User: The target is a bacterial SRPBCC domain-containing protein, or possibly one domain of it, and the binder is a nanobody.

Target: MDTSTIPGFGLGVRSLVKTMEVAALPDDVWAAWTSNEGITSWWGPAAVNIELRIGGAYEILFSLDPPEGERGSEGCRVLAYVPGESLSFTWNAPPHLPLRSSNTWVVLSFDDAGSGRTAVRLVHTGFLDGPDWDDYMAYFDSAWGYVLDLLRDHWS

Starting nanobody: QVQLVESGGGLVQAGGSLRLSCTASGRTLLIYAMAWFRQAPGKERDRVSAIYGSSGSTWYHDSVKGRFTISRDNAKNTVYLQMNSLKPEDTAVYYCAAQVFDFRNSRTNYDYWGQGTQVTVSS

Folding the sequences together gives this model.
């Protein structure tokens, strides 16, 4: 085990937090994240394999041009969910960055914001200290902003 | 951010060869893929070749397979396009492009672009 990952303790983990409001009901926004058809409708990957159960696949394959293992979130899994309210899944580094085999995870919350709108909060956590982890965080600080803009634009 | 600089364009006779270079600077560790595009006058910009990830997997448009080779020197942050057996229809401005986010499934929407280098193939 890499000494930078210490099981059973939350020592030194860092998080990214993104928030935004979308013009749809919480059940609809949650559904957009929890099925093959849902993800395809707004994110537009080349392929999706989501099995909505604890430990089920949460695999979004952005392009099929690269070899297997370099296509997206291969090996990522559903961790937890409450229908219409929350979803959590593991997430990996993109294939060109180090630490792709190291676990991080995302927690999404969907709260009624009134007037037919949902407040979405995305927490990507599990980042340890170090320059490789800094690059990983910087990548997703930008990437999640872009991805959540696609989600918002889906209902705008 | 990332800046891309192309070089190696010019005038060459049909059947000849050229080697294009594209050097990346800035936050180059974040680059997921590099590609060459070309645009002839009055035509849309088309992807010619791409090189992906740490594995160096490559893609080629059918019109250039067997004639063009894309390669990467990671130490120099440089991508090359070796163009052999050039034809007049290869005449175009060639652009280097870089993709940072692997989640963008677009063959034409790269994040960063060079200024272009002219390749002219005379008969």
């Amino acid at each position: 085990m890499d000494t930078s990952t210490i099981p059973g303790f939350g020592l030194g983990v860092r998080s990214l937090v993104k928030t935004m409001e979308v013009a749809a009901l919480p059940d609809d926004v949650w559904a957009a994240w929890t099925s093959n058809e849902g993800i395809t409708s707004w994110w537009g990957p080349a392929a999706v394999n989501i099995e909505l159960r604890i430990g089920g696949a949460y695999e979004i394959l952005f392009s099929l041009d690269p070899p297997e293992g370099e296509r997206g979130s291969e090996g990522c899994r559903v961790l937890a969910y409450v229908p219409g309210e929350s979803l959590s899944f593991t997430w990996n580094a993109p294939p060109h960055l180090p630490l792709r085999s190291s676990n991080t995870w995302v927690v999404l919350s969907f709260d009624d914001a009134g007037s037919g709108r949902t407040a979405v909060r995305l927490v990507h956590t599990g980042f340890l200290d170090g320059p490789d982890w800094d690059d990983y965080m910087a990548y997703f600080d930008s990437a999640w902003g872009y991805v959540l803009d696609l989600l918002r634009d889906h209902w705008s | 951010q990332v800046q891309l600089v192309e070089s190696g364009g010019g005038l060459v006779q049909a059947g000849g060869s050229l080697r294009l270079s594209c050097t990346a600077s800035g936050r180059t560790l974040l680059i997921y893929a590099m590609a060459w595009f070309r645009q002839a006058p009055g035509k849309e910009r088309d992807r010619v070749s791409a090189i992906y990830g740490s594995s160096g997997s490559t893609w080629y448009h059918d019109s250039v397979k067997g004639r063009f080779t894309i390669s990467r020197d990671n130490a120099k942050n440089t991508v090359y396009l070796q163009m052999n057996s050039l034809k007049p229809e290869d005449t175009a401005v060639y652009y280097c492009a870089a993709q940072v986010f692997d989640f963008r499934n677009s063959r034409t929407n790269y994040d960063y672009w060079g200024q272009g280098t002219q390749v002219t193939v005379s008969s």

What does the site look like?

Advisor: It combines a largely aromatic helical surface, including the target's Trp43, Tyr139 and Tyr146, with loops spanning Phe62 to Arg71 and Pro95 to Pro98. The nanobody's CDR3 meets the helices, while CDR1 and CDR2 meet the loops. Numbering runs sequentially along each chain, without an antibody scheme. All structures here are modeled, so every binding effect is a prediction, not a measurement.

User: Each candidate makes one substitution in the incumbent, the best design so far. Is binding better after L30F, or not?

Advisor: Not better; it is predicted to be about unchanged. This CDR1 residue keeps its backbone hydrogen bond to target His96 but trades packing on Leu97 for Ala138 and Tyr139. Binder Ser54 gains a hydrogen bond to target Pro95's backbone, while binder Arg107 loses its salt bridge to target Asp65, so gains and losses may cancel.

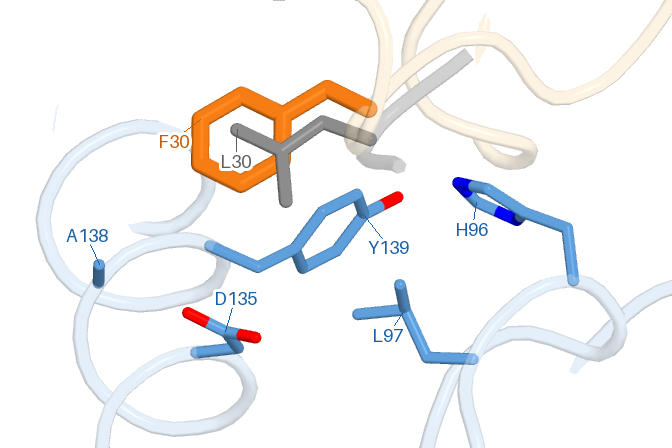
L30F is shown near target His96, Leu97 and Tyr139, with the old side chain gray, the new one orange and target residues blue. Dashes in these pictures mark polar contacts in a single prediction; the discussion ignores those that don't recur across predictions.

User: Should D102W be considered a downgrade from the incumbent?

Advisor: No, the prediction is essentially a lateral move. In CDR3, aspartate packs on target Pro94 and Pro95 and hydrogen-bonds to Tyr139. Tryptophan preserves those contacts and also reaches Phe62, Arg71 and Gly72, but binder Arg107's salt bridge is again lost. Covering more surface brings no net benefit.

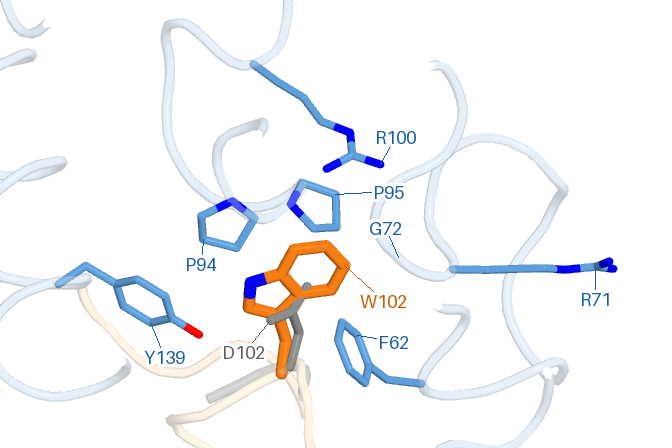
D102W is shown with target Phe62, Arg71, Pro94, Pro95 and Tyr139.

User: For Q99K, which way does binding move?

Advisor: Downward: predicted binding deteriorates. The CDR3 glutamine has no stable contact with the target, and the lysine candidate cannot be placed reliably, so contacts offer no explanation. The added charge might disturb the loop's shape.

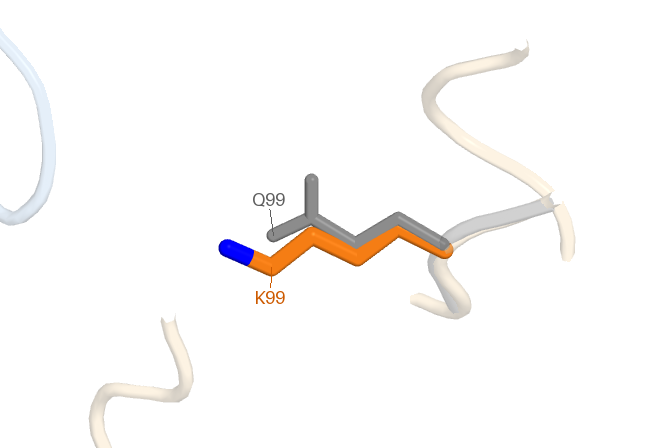
Q99K is laid onto the incumbent's pose, with no target residue close enough to draw.

User: Is binding better after D102V?

Advisor: Yes, far better in the prediction, and this becomes the incumbent. Valine retains the backbone hydrogen bond to target Tyr139 and packs on Phe62, giving up aspartate's side-chain bond and proline contacts. Binder Asn105 now pairs backbone to backbone with target Gly44 and touches Ala46, and binder Tyr52 bonds to target Ser63. A small nonpolar residue plausibly avoids burying a charge while letting CDR3 settle.

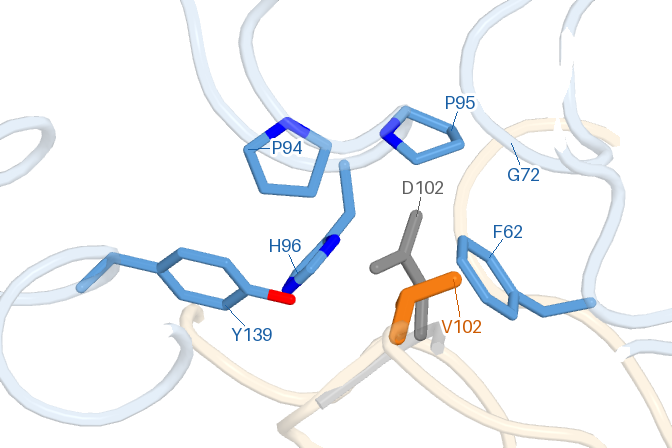
D102V is shown with target Phe62, Pro94, Pro95 and Tyr139.

User: With Val102 in place, is L30F a downgrade?

Advisor: No, it is modeled as roughly level. In this incumbent, leucine contributes only its backbone hydrogen bond to target His96. Phenylalanine keeps that and adds packing on Leu97 and Asp135. The shared backbone bond may matter more than the side chain.

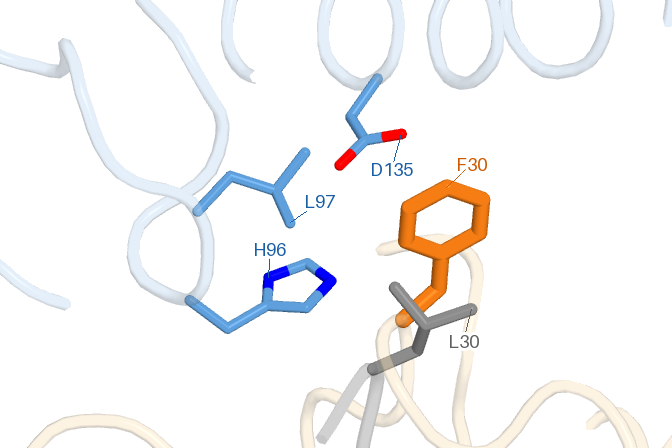
L30F is shown with target His96, Leu97 and Asp135.

User: Does S55N shift binding in either direction?

Advisor: No real shift is expected. Both small polar residues hydrogen-bond from CDR2 to target Glu70. Asparagine loses serine's packing on target Pro67, and binder Tyr52's bond to target Ser63 disappears, suggesting that neither contact is essential.

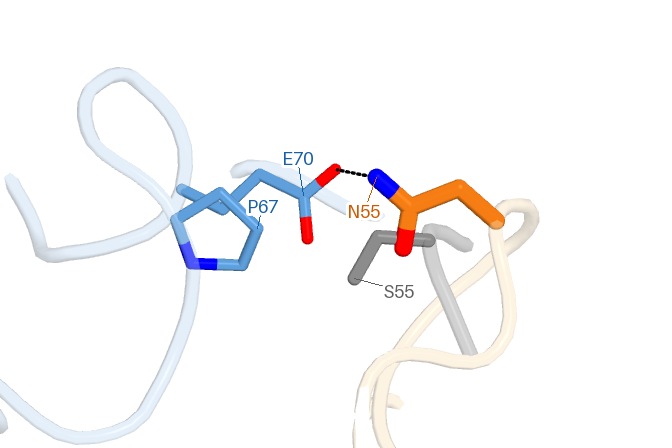
S55N is shown with target Pro67 and Glu70.

User: Is binding better after R27L, or not?

Advisor: Better, by prediction, so it is carried forward with D102V. Neither arginine nor leucine makes a lasting target contact from this CDR1 position. Nearby, binder Leu29 now packs on target Asp135 and Tyr139, and binder Leu30 on target Leu97. Any benefit seems indirect, perhaps through the way CDR1 sits.

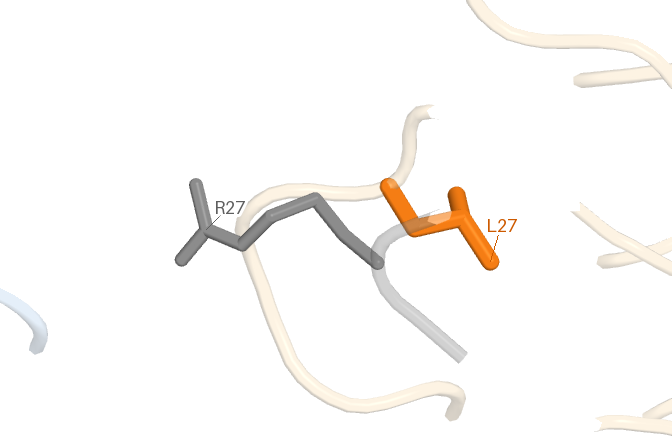
R27L is shown with no target residue close enough to draw.

User: Would V100Q count as a downgrade?

Advisor: No, the computed result is about even. Valine and glutamine both hydrogen-bond to target His96 through the CDR3 backbone, which probably explains why a polar side chain can replace a nonpolar one here.

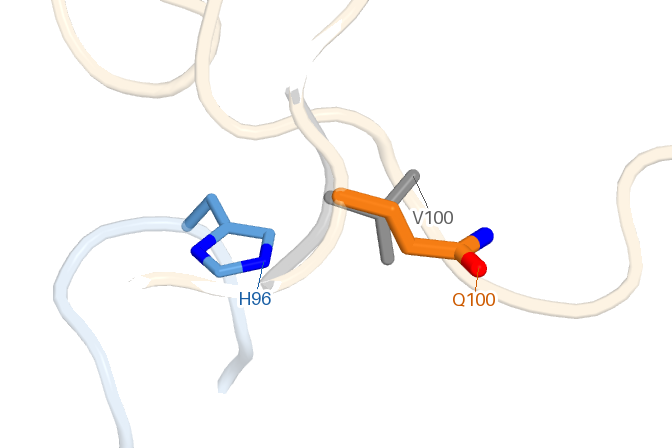
V100Q is shown with target His96.

User: What is the direction of any change with Y52V?

Advisor: Downward: modeled binding weakens. The CDR2 tyrosine rests against target Asp65 and Pro66, whereas valine reaches only Pro66. Binder Ser57 also loses target Pro67, although binder Ser55 gains a backbone bond to target Glu70. Valine seems too small to replace the ring along this loop.

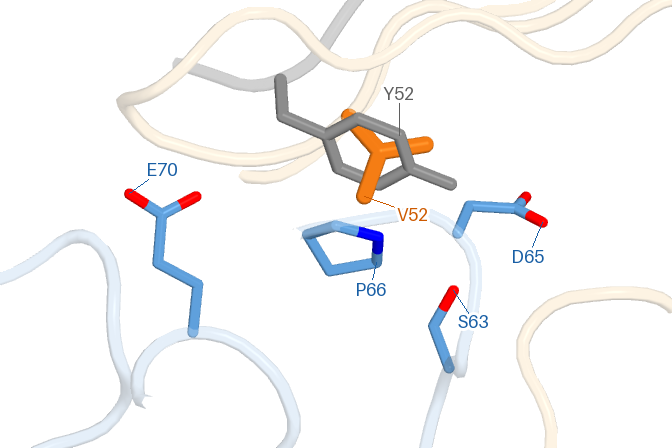
Y52V is shown with target Ser63, Asp65, Pro66 and Glu70.

User: Does L29V make binding better?

Advisor: Yes, it is predicted to, and it joins R27L/D102V in the incumbent. Leucine packs from CDR1 on target Asp135 and Tyr139, while valine makes no consistent contact, and binder Ser106 loses a hydrogen bond to target Ser63. These losses do not explain the gain. They also cast doubt on Leu29's packing as the reason R27L helps.

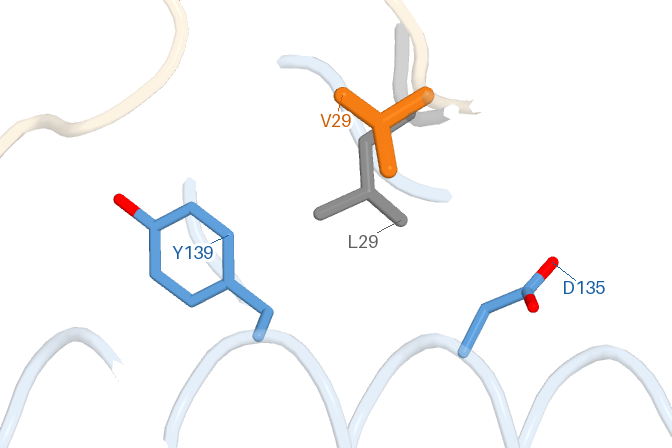
L29V is shown with target Asp135 and Tyr139.

User: Is F101H a step down from the incumbent?

Advisor: Yes, a predicted downgrade. The CDR3 phenylalanine lies across target Tyr139, Ser142, Ala143 and Tyr146. Histidine holds only the tyrosines, and a new bond from binder Tyr52 to target Asp65 does not compensate. A smaller, more polar ring probably matches this helical face less well.

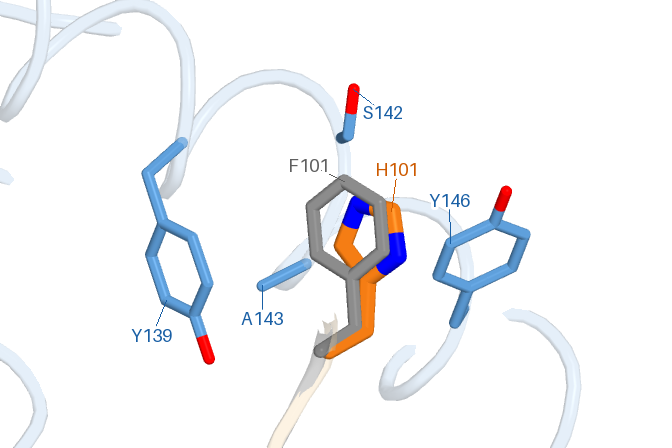
F101H is shown with target Tyr139, Ser142, Ala143 and Tyr146.

User: Which way does V102Y take binding?

Advisor: Downward, in the model. Tyrosine keeps valine's contacts with target Phe62 and Tyr139, adds Arg71, Pro94 and Pro95, and bonds to Gly72's backbone. However, binder Phe103 loses target Leu150, and binder Asn105 loses its backbone pairing with target Gly44. Like tryptophan, the large ring may fill its own niche without letting the rest of CDR3 seat well.

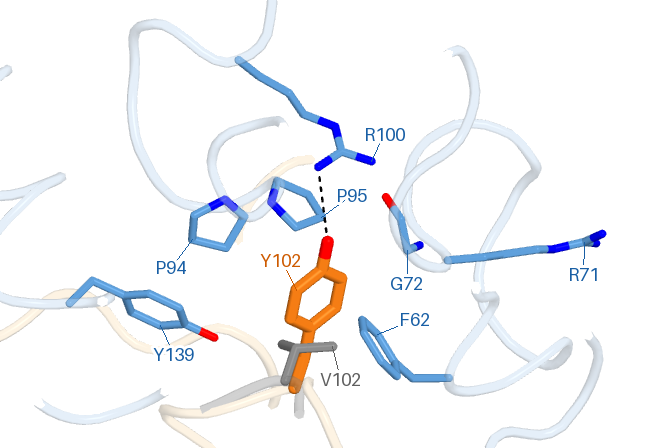
V102Y is shown with target Phe62, Arg71, Gly72, Pro94, Pro95 and Tyr139.

User: Is binding better after S57H, or not?

Advisor: Not better; the prediction is much the same, so serine stays. From CDR2, serine touches target Pro67. Histidine also touches Pro66 and hydrogen-bonds to Asp65's backbone, but those additions bring no clear advantage.

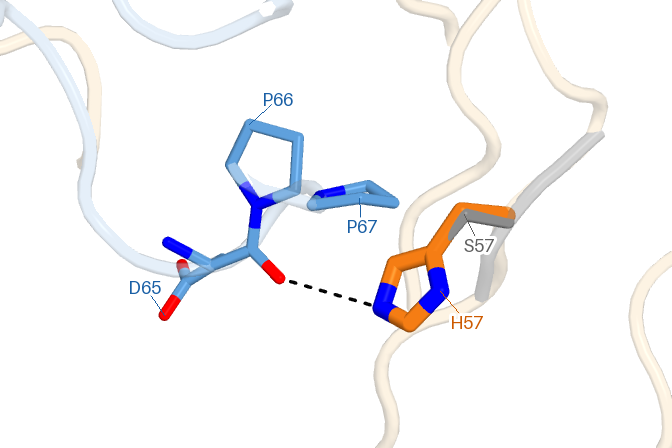
S57H is shown with target Asp65, Pro66 and Pro67.

User: Should I regard I31Y as a downgrade?

Advisor: Yes, a large predicted one. This CDR1 isoleucine only grazes target His96, and the tyrosine candidate has no dependable binding pose. The bulky ring might crowd the interface or reshape CDR1, but the contacts cannot establish that.

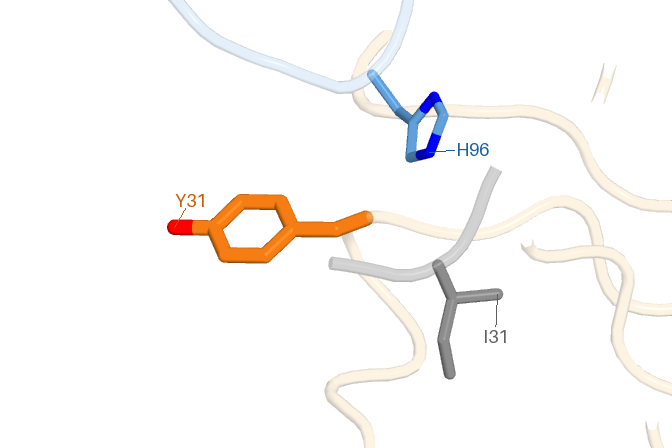
I31Y is laid onto the incumbent's pose beside target His96.

User: For S57R, does binding move up or down?

Advisor: Down, according to the prediction. Arginine packs on target Pro67 just as serine does and forms no salt bridge, despite the acidic residues in that loop. The contacts leave the decline unexplained, though restraining a long side chain for no new interaction could be costly.

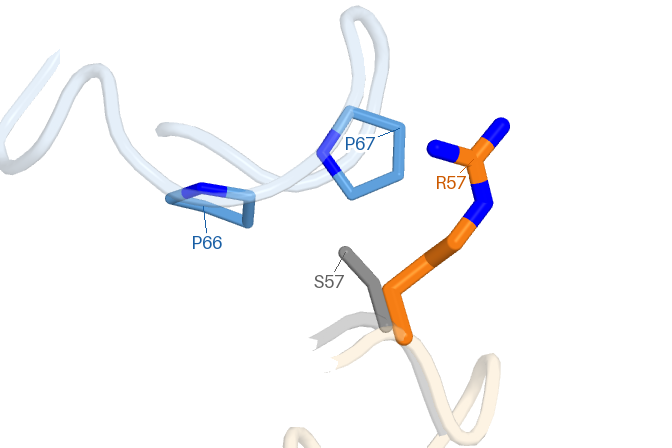
S57R is shown with target Pro66 and Pro67.

User: Is binding better with S57M?

Advisor: No, it is expected to be worse. Methionine adds target Pro66 to serine's Pro67 contact. Binder Tyr52 gains bonds to target Ser63 and Asp65, and binder Ser106 to target Phe62's backbone, so the contacts do not account for the drop. With histidine tolerated and arginine disfavored, flexibility may be the problem more than size.

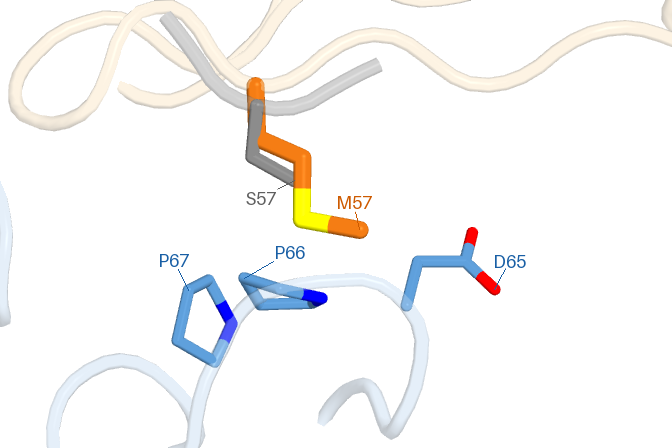
S57M is shown with target Asp65, Pro66 and Pro67.

User: Does Y52R amount to a downgrade?

Advisor: Yes, predicted binding is far worse. Tyrosine's packing on target Asp65 and Pro66 vanishes, and arginine finds no steady partner. Binder Arg47 loses its salt bridge to target Asp65, binder Tyr32 its bond to target Glu70's backbone, and binder Leu30 its packing on target His96. New packing by binder Val29 and Val102 does not make up for this. Together with Y52V, this suggests that the ring supports the surrounding interface.

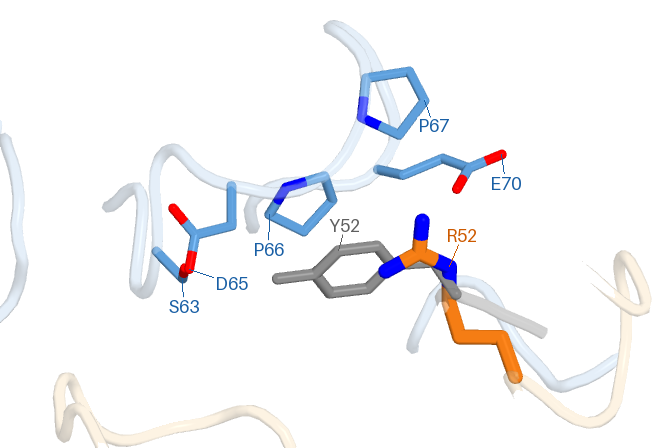
Y52R is shown with target Ser63, Asp65, Pro66, Pro67 and Glu70.

User: What direction does binding take with R104A?

Advisor: Downward: the model has it weakening. The CDR3 arginine packs on target Leu150, while alanine touches Tyr146 instead. Binder Phe103 gains target Ala143 but loses Leu150, binder Phe101 loses target Tyr146, and binder Asn105 no longer pairs with target Gly44. Arginine's long hydrocarbon stem may help hold the loop against the helix.

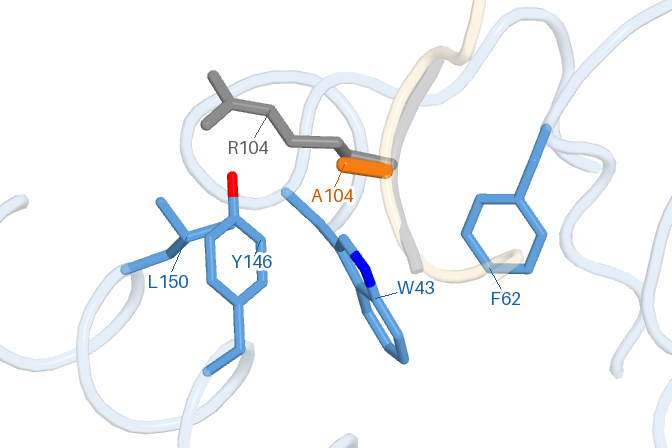
R104A is shown with target Trp43, Phe62, Tyr146 and Leu150.

User: Which design is best overall?

Advisor: The one carrying R27L/L29V/D102V, which has a confidently modeled interface and is predicted to bind far better than the starting nanobody. D102V provides the largest step.

Final nanobody: QVQLVESGGGLVQAGGSLRLSCTASGLTVLIYAMAWFRQAPGKERDRVSAIYGSSGSTWYHDSVKGRFTISRDNAKNTVYLQMNSLKPEDTAVYYCAAQVFVFRNSRTNYDYWGQGTQVTVSS

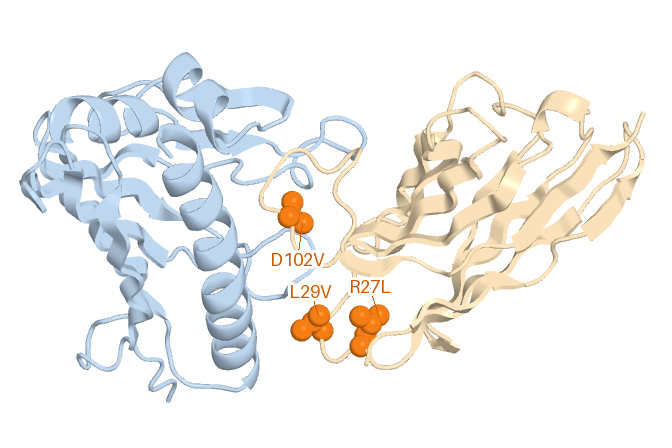
The final complex shows the target in pale blue, the binder in pale orange and the side chains that differ from the start as orange spheres.

User: What does this target want from a binder?

Advisor: The predictions favor a hydrophobic CDR3 against the helices. Binder position 101 prefers phenylalanine to histidine, 102 suits a compact valine beside target Phe62, and 104 prefers arginine to alanine near target Leu150. Binder Phe103, never substituted, packs on target Tyr146, Val147 and Leu150. Backbone hydrogen bonds join binder Val100, Val102, Phe103 and Asn105 to target His96, Tyr139, Trp43 and Gly44, respectively.

Along the target's acidic, proline-containing loop, the models favor the binder's aromatic Tyr52, a small polar residue at 55, and serine or histidine at 57. Binder Arg47 and Arg107 form salt bridges to target Asp65, and binder Tyr32 bonds to target Glu70's backbone, though none of these is varied. In CDR1, Leu27 and Val29 are preferred despite making no steady contact.

The binder choices to avoid are aspartate or large rings at 102, valine or arginine at 52, long flexible side chains at 57, tyrosine at 31 and lysine at 99. Extra contacts alone are a poor guide: the predictions favor side chains that leave the neighboring loops well seated.